Sequential Mutation of a Nanobody Against the Hydrogen Peroxide-Inducible Genes Activator

The target is the hydrogen peroxide-inducible genes activator from Pseudomonadota, a bacterial regulator that switches on genes in response to peroxide; the sequence used here may be a single domain of it. The binder is a nanobody of 115 residues.

Target sequence: MTTLNLGNLATFRLVVQRGSFSAAADALGISQPAVSLQVRQLEQFLQTRLLERTGRGIKATAAGMALLAHSGRSIGR
Starting nanobody sequence: EVQLVESGGGLVQTGDSLRLSCAASGSTSDISLMAWFRQAPGKQRELVARVIGESTIYYADFAKVRFTISRDTAKQTVYLQMSSLRPEDTAVYYCAVIDRYDLYWGQGTQVTVSS

Folding the sequences together gives this model.
Amino acid sequence: MTTLNLGNLATFRLVVQRGSFSAAADALGISQPAVSLQVRQLEQFLQTRLLERTGRGIKATAAGMALLAHSGRSIGR
Amino acid sequence: EVQLVESGGGLVQTGDSLRLSCAASGSTSDISLMAWFRQAPGKQRELVARVIGESTIYYADFAKVRFTISRDTAKQTVYLQMSSLRPEDTAVYYCAVIDRYDLYWGQGTQVTVSS
């Protein structure tokens, strides 16, 4: 069994940044199903939803935002 | 570049408690996940508990009642308080940390629970 590929976190970040799976897929040069699978694998590893559907597309959940925040220090940035 | 040092494992009897610690050191910058996994002989590694950020906590079903995860951000340390231990909790317990985009694993600490 393969463990989590940490490219999955980078893929998740890009989906959030671009607001869609297809835009992230284009930027990465891979298929949209591959992007979707990588995000799903990360969600399964962490046992939480990281994305949610909104009226305007895809956003990070609270857990997803916490994962992306890199919040060890909150000073001035 | 991140080093993880686990401690607190050992041989105990059914019903005992143990507290596991995992301290992250080295060139840490921005730890977004700290987690405990375990692997029993002949089984796959499974998530026990994890914290994302400072307060987004998950427990596996087997751990919900008996185990508590906590994080000390100032010390970059994660703890697993295990209570009411059972023989089926026997496993190597691994610390895992995400720092930026990198996943780091500890070398594991053995927990053995005798009947």

Both chains are numbered sequentially from their first residue. All structures and binding outcomes described here are computed, and none has been measured.

The site on the target combines helical residues (Leu6, Leu9, Arg13, Phe45, Leu46, Ala63, Ala66, Leu67 and Leu68) with loop residues (among them Leu4, Gln47, Thr48, Ala69, His70 and Ser71). It is largely greasy, with polar groups around it. In the starting model, the nanobody's CDR1 lies over the target's Leu46, Leu67 and His70. Its CDR2 covers Leu46, Gln47, Ala63, Ala66 and Leu67, and its CDR3 reaches Leu9, Ala10, Arg13 and Phe45. Framework residues Phe37 and Trp105 also rest on the target's Phe45, and Leu47 on its Gln47. Each mutant below is compared with the incumbent, the best design found up to that point.

1. The first mutation is leucine 33 to methionine, in CDR1. In the starting design, Leu33 packs against the target's Leu46. Predicted affinity is essentially unchanged, and the incumbent stays. Met33 keeps the same contact with Leu46, probably because both side chains are nonpolar and similar in size.

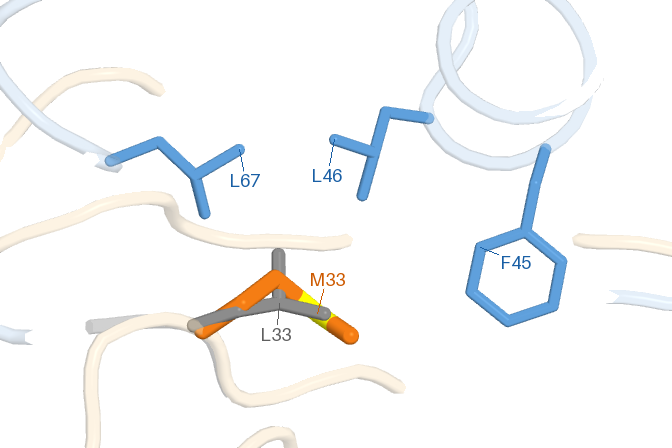
Leucine 33 to methionine beside the target's Phe45, Leu46 and Leu67, with the old side chain in gray, the new one in orange and the target's residues in blue. Each close-up shows one of several predicted models, with close polar atoms joined by dashes; a bond that most other predictions lack is treated as absent in the text.

2. The next mutation is arginine 50 to leucine, in CDR2. Arg50 uses its side chain to hydrogen-bond to the backbone of the target's Leu46. The mutant suffers a large predicted loss and is dropped. The model no longer places it reliably on the target, so no new contacts can be read. A likely reason is that leucine's side chain cannot form a hydrogen bond and leaves that backbone unsatisfied.

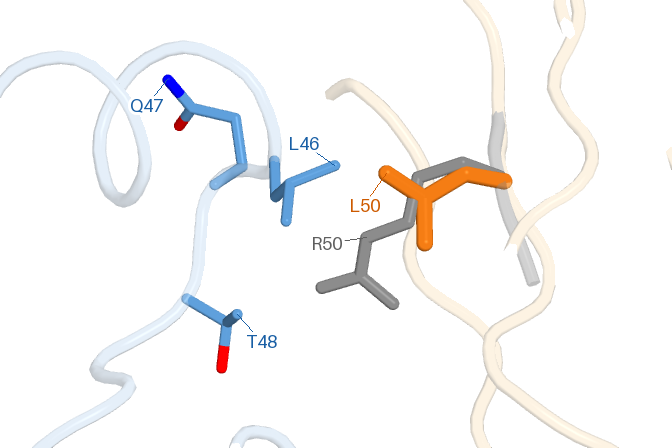
Arginine 50 to leucine, with the mutant laid onto the earlier design's pose, near the target's Leu46, Gln47 and Thr48.

3. This mutant carries aspartate 30 to serine, in CDR1, where Asp30 packs on the target's His70. The predicted effect is neutral, and aspartate remains in the incumbent. Ser30 still rests on His70 and adds a hydrogen bond to the backbone of the target's Ser71. The extra bond brings no predicted benefit, which the contacts alone do not explain.

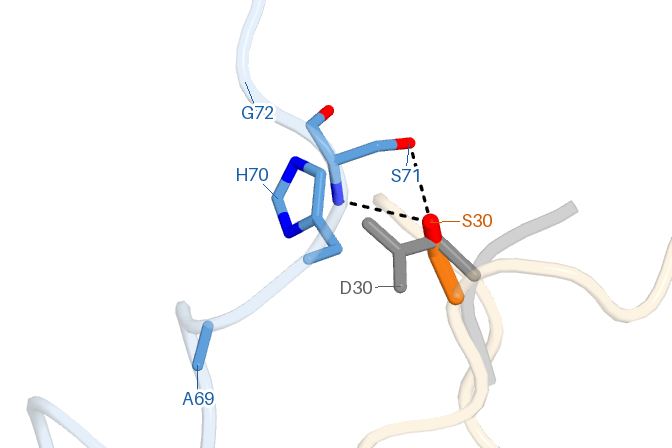
Aspartate 30 to serine beside the target's Ala69, His70, Ser71 and Gly72.

4. Three mutations arrive together: aspartate 30 to threonine, tyrosine 101 to leucine and aspartate 102 to serine. Asp30 packs on the target's His70. In CDR3, Tyr101 lies against Leu9 and Ala10 and hydrogen-bonds to Arg13, while Asp102 only grazes Leu6. There is a predicted gain, and all three mutations are carried forward. Thr30 now makes only slight contact with His70, Ser102 grazes Leu6 as before, and Leu101 packs on Leu9 and Arg13 without the hydrogen bond. A nonpolar side chain that reaches Leu9 is a plausible match for it, but the three mutations cannot be credited separately.

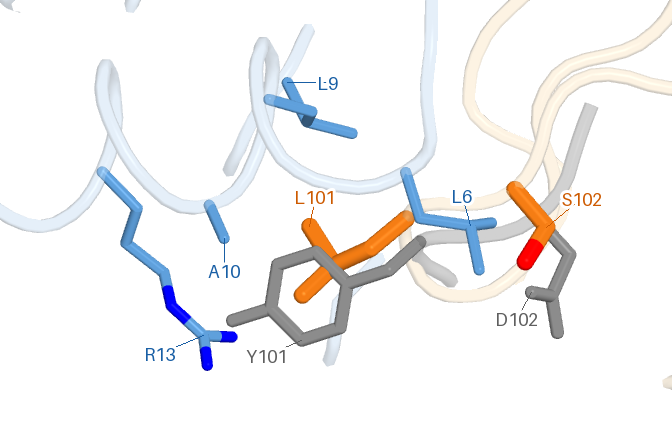
Tyrosine 101 to leucine and aspartate 102 to serine near the target's Leu6, Leu9, Ala10 and Arg13.

5. Two neighbours in CDR1 change: isoleucine 31 to phenylalanine and serine 32 to valine. Ile31 has only a marginal contact with the target's His70. Ser32 does more, with a side-chain hydrogen bond to the backbone of Leu67 and packing on Leu67 and His70. Predicted affinity falls sharply, and neither mutation is kept. The modelled complex loses its dependable pose. Valine cannot replace serine's hydrogen bond, which may contribute, though the larger Phe31 could equally be at fault.

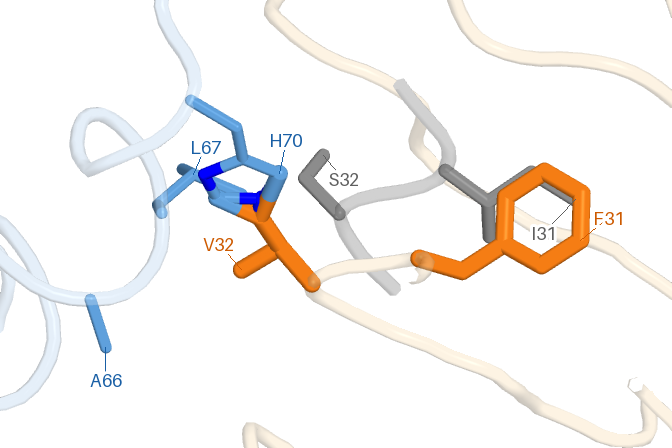
Serine 32 to valine and isoleucine 31 to phenylalanine near the target's Ala66, Leu67 and His70.

6. The mutations here are isoleucine 31 to arginine, glycine 53 to phenylalanine and leucine 101 to tyrosine. Ile31 and the CDR2 residue Gly53 sit at the edge, the first just touching the target's His70 and the second Ala66 and His70. Leu101 packs on Leu9 and Arg13. The predicted effect is strongly negative, and the incumbent is retained. No trustworthy placement emerges. Replacing glycine with a bulky ring may crowd the surface near Ala66, but the trial does not separate that from the other two changes.

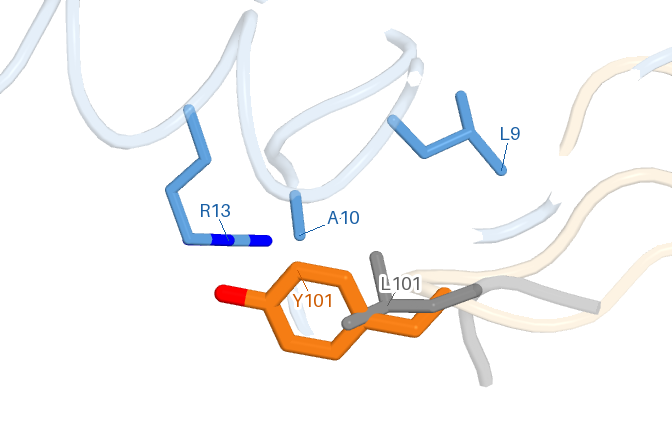
Leucine 101 to tyrosine beside the target's Leu9, Ala10 and Arg13.

7. Serine 29 to threonine is a small change in CDR1, at a residue that only brushes the target's His70. Predicted affinity holds level, and Ser29 stays. Thr29 instead packs on the target's Arg73. Both side chains are small and polar, which may be why the exchange of one peripheral contact for another matters so little.

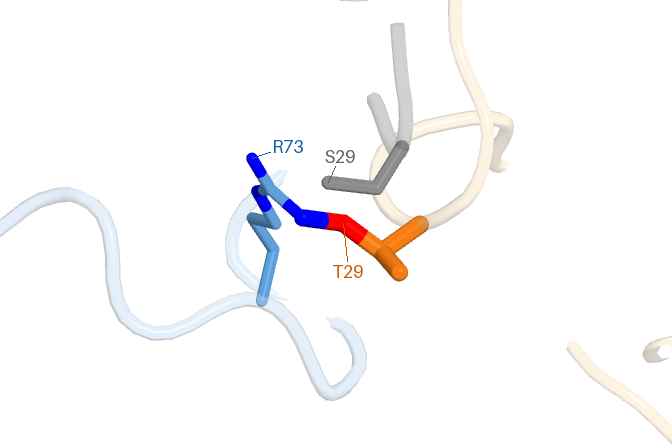
Serine 29 to threonine near the target's Arg73.

8. Serine 32 to asparagine is combined with leucine 33 to methionine. Ser32 hydrogen-bonds to the backbone of the target's Leu67 and packs on Leu67 and His70, while Leu33 packs on Leu46. Predicted affinity rises, and both mutations enter the incumbent. The side chain of Asn32 now hydrogen-bonds to the backbone of the target's Ala66, Leu67 and Ala69, while still packing on Leu67. Met33 keeps its place on Leu46, and the binder's Arg100 gains a contact with His70. Because methionine 33 alone made no difference in the first mutant, Asn32 and its added hydrogen bonds are the likelier source, though the earlier test used a different background.

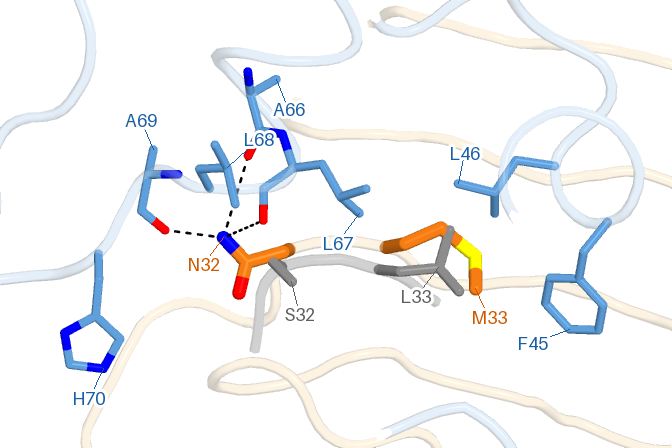
Serine 32 to asparagine and leucine 33 to methionine among the target's Phe45, Leu46, Ala66, Leu67, Leu68, Ala69 and His70.

9. The next pair is tyrosine 58 to leucine, in CDR2, and leucine 101 to glycine, in CDR3. Tyr58 packs on the target's Gln47, and Leu101 on Leu9 and Arg13. The result is a large predicted loss, so both original residues remain. The model offers no credible pose. Glycine has no side chain to cover Leu9, which probably hurts, but the share due to position 58 is unknown.

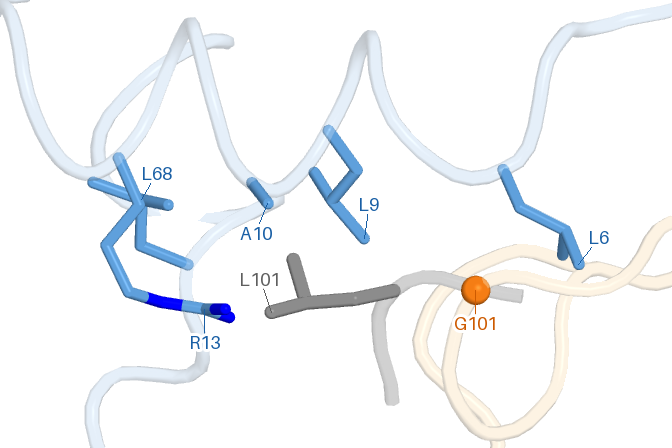
Leucine 101 to glycine near the target's Leu6, Leu9, Ala10, Arg13 and Leu68.

10. Arginine 100 to glutamate reverses a charge in CDR3, at a residue that packs on the target's His70. Predicted affinity barely moves, and arginine is retained. Glu100 makes no lasting contact with the target. The contact between Arg100 and His70 therefore seems to contribute little.

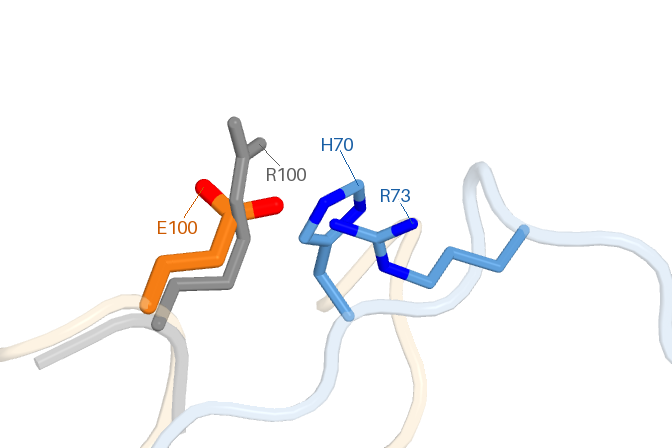
Arginine 100 to glutamate near the target's His70 and Arg73.

11. Three CDR2 residues change at once: arginine 50 to asparagine, isoleucine 52 to glutamate and tyrosine 58 to methionine. Arg50 hydrogen-bonds to the backbone of the target's Leu46 and Gln47, Ile52 packs on Ala66 and Leu67, and Tyr58 packs on Gln47. Predicted affinity decreases greatly, and the mutant is rejected. Its placement on the target cannot be relied on. A charged glutamate facing the nonpolar Ala66 and Leu67 is a reasonable suspect, with the other two changes still in play.

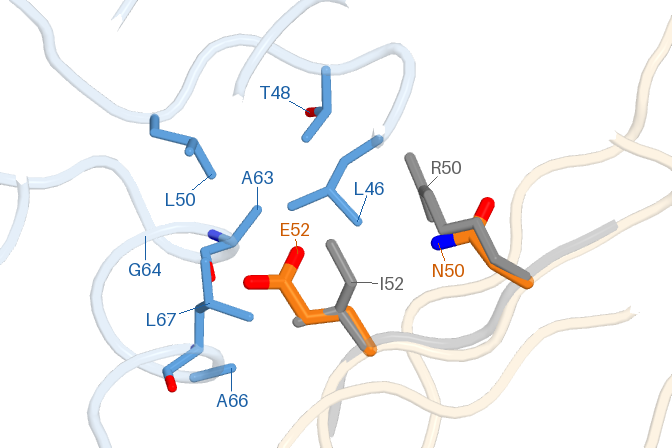
Isoleucine 52 to glutamate and arginine 50 to asparagine, with the mutant laid onto the earlier design's pose, near the target's Leu46, Thr48, Leu50, Ala63, Gly64, Ala66 and Leu67.

12. This mutant combines arginine 50 to tyrosine, glycine 53 to aspartate and leucine 101 to isoleucine. Arg50 holds the backbone of the target's Leu46 and Gln47, Gly53 barely meets Ala66, and Leu101 packs on Leu9 and Arg13. Again the predicted loss is large, and none of the three is adopted. The modelled pose is too uncertain to interpret. Loss of arginine's long, charged side chain at position 50 may matter most, but this combination cannot show it.

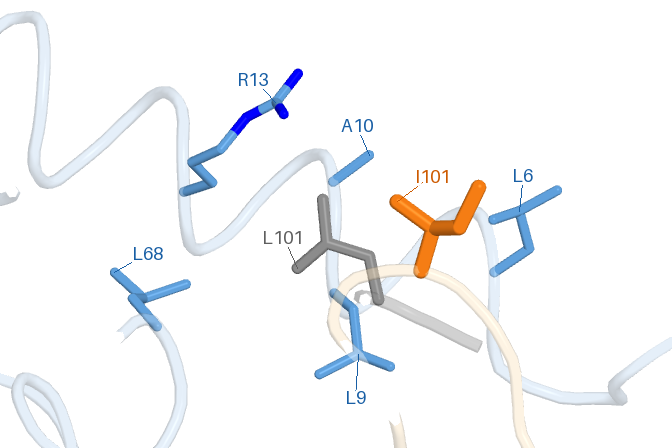
Leucine 101 to isoleucine, with the mutant laid onto the earlier design's pose, near the target's Leu6, Leu9, Ala10, Arg13 and Leu68.

13. One residue changes in each CDR: asparagine 32 to phenylalanine, isoleucine 52 to tryptophan and isoleucine 98 to proline. Asn32 hydrogen-bonds to the backbone of the target's Ala66, Leu67 and Ala69 and packs on Leu67. Ile52 packs on Ala66 and Leu67, and Ile98 on Leu9 and Leu67. Predicted affinity drops steeply, leaving the incumbent in place. The complex is not modelled with confidence. Phenylalanine's side chain cannot make asparagine's hydrogen bonds, which is one probable cause among three.

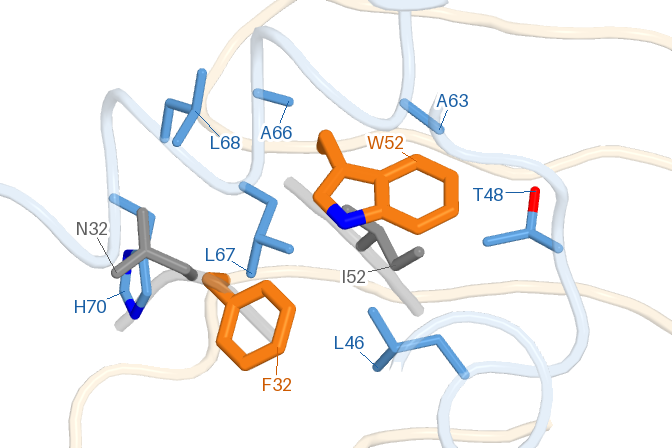
Isoleucine 52 to tryptophan and asparagine 32 to phenylalanine near the target's Leu46, Thr48, Ala63, Ala66, Leu67, Leu68 and His70.

14. Threonine 56 to aspartate is a single mutation in CDR2, where Thr56 makes only light contact with the target's Ala63. The predicted effect is positive, and Asp56 joins the incumbent. Its contact with Ala63 is as light as before. The mutation adds a negative charge, but nothing in the contacts explains the gain.

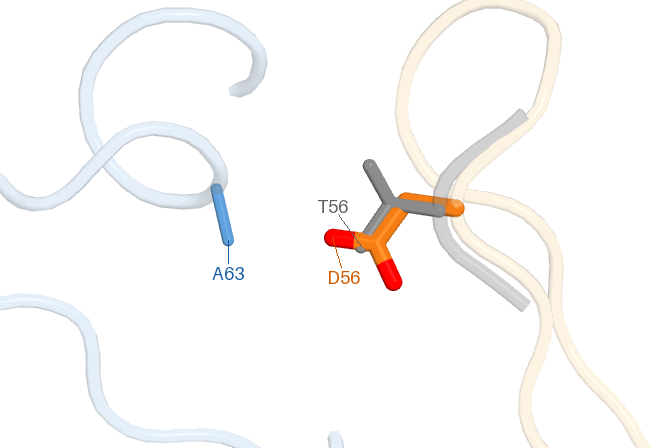
Threonine 56 to aspartate beside the target's Ala63.

15. Leucine 101 to isoleucine now appears on its own. Leu101 packs on the target's Leu9 and Arg13. There is a predicted loss, and leucine is kept. Ile101 only skims Leu9 and no longer packs on Arg13. Elsewhere, Thr30 gains packing on His70 and Ser71, and Ile52 on Leu67, while Asn32 loses its hydrogen bond to the backbone of Ala66 and Arg50 its bond to that of Gln47. The two side chains are equally greasy, so the difference probably lies in shape, with isoleucine branching closer to the binder's backbone.

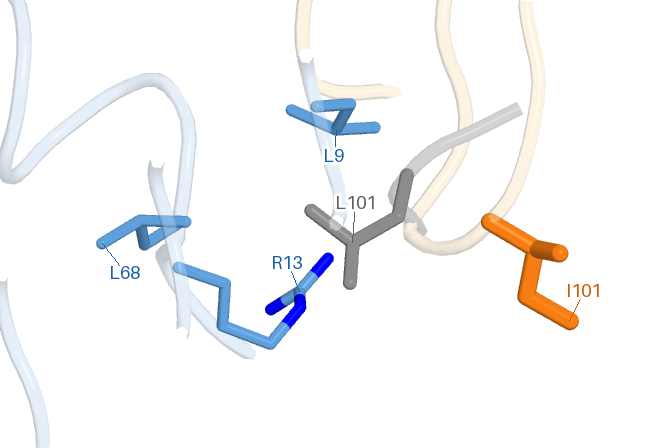
Leucine 101 to isoleucine near the target's Leu9, Arg13 and Leu68.

16. The mutations are asparagine 32 to glutamine, tyrosine 58 to valine and leucine 103 to threonine. Asn32 hydrogen-bonds to the backbone of the target's Ala66, Leu67 and Ala69 and packs on Leu67. Tyr58 packs on and hydrogen-bonds to Gln47, and Leu103 packs on Leu4 and Phe45. The predicted loss is large, and all three are discarded. Gln32 keeps only the hydrogen bond to the backbone of Ala69, with packing on Leu67 and Ala69. Val58 hardly meets Gln47, and Thr103 keeps Leu4 but loses Phe45. Arg50 trades its bond to the backbone of Gln47 for contacts with Thr48. The weakened contacts at all three positions fit the result, without showing which counts most.

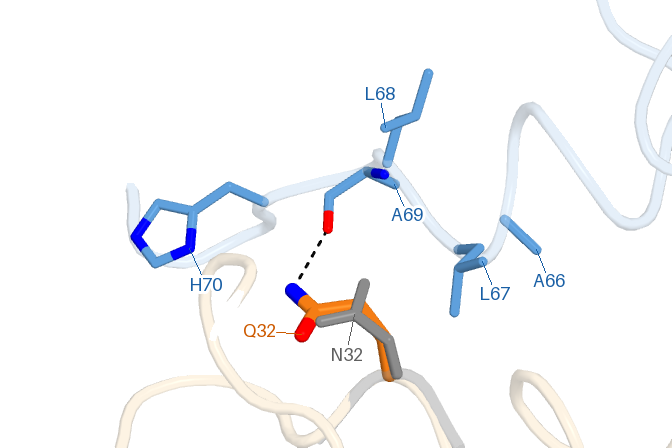
Asparagine 32 to glutamine near the target's Ala66, Leu67, Leu68, Ala69 and His70.

17. Tyrosine 58 to arginine tests one CDR2 position alone. Tyr58 packs on the target's Gln47 and hydrogen-bonds to it. Predicted affinity declines, and tyrosine stays. Arg58 touches Leu46, Gln47 and Thr48 only lightly, while the neighbouring Arg50 packs on Thr48 and loses its hydrogen bond to the backbone of Gln47. Arginine lacks tyrosine's aromatic ring, which may explain the weaker hold on Gln47.

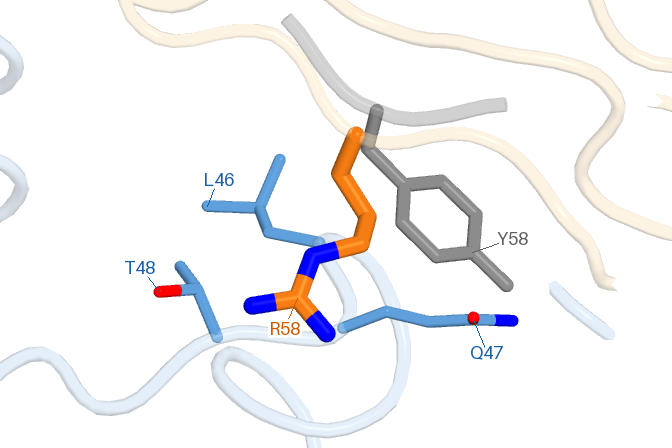
Tyrosine 58 to arginine near the target's Leu46, Gln47 and Thr48.

The best design is therefore the mutant that introduced Asp56. It differs from the start by Thr30, Asn32, Met33, Asp56, Leu101 and Ser102, and its predicted gain over the start is large, with a confidently modelled interface.

Final nanobody sequence: EVQLVESGGGLVQTGDSLRLSCAASGSTSTINMMAWFRQAPGKQRELVARVIGESDIYYADFAKVRFTISRDTAKQTVYLQMSSLRPEDTAVYYCAVIDRLSLYWGQGTQVTVSS

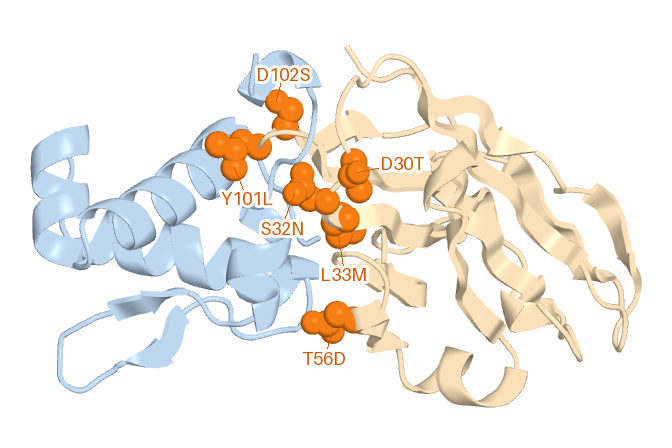
The whole final complex, with the target in pale blue, the binder in pale orange and the side chains that differ from the start as orange spheres.

Taken together, the predictions favor a binder that covers the target's greasy patches and also hydrogen-bonds to its exposed backbone. Binder position 50 wants arginine, which holds the backbone of the target's Leu46 and Gln47; leucine alone brings a large predicted loss, and asparagine and tyrosine appear only in failed combinations. Position 32 favors asparagine, whose side chain bonds to the backbone of Ala66, Leu67 and Ala69. Its gain came alongside Met33, and valine, phenylalanine and glutamine were each tried only with other changes. Position 58 suits tyrosine against Gln47, and arginine there is predicted to be worse.

Nonpolar side chains belong at the binder's positions 33, 52, 98, 101 and 103, facing the target's Leu4, Leu9, Phe45, Leu46, Ala66 and Leu67. Shape matters too: position 33 accepts leucine or methionine, whereas position 101 prefers leucine to isoleucine. Evidence against glutamate or tryptophan at 52, proline at 98 and threonine at 103 comes only from combinations, as does the case for leaving Gly53 small.

Positions 29 and 100 tolerate the single changes tried, and so did position 30 when serine replaced aspartate. Aspartate at position 56 is favored for reasons the contacts do not reveal. The main things to avoid are losing the hydrogen bonds to the target's backbone and leaving its Leu9 poorly covered.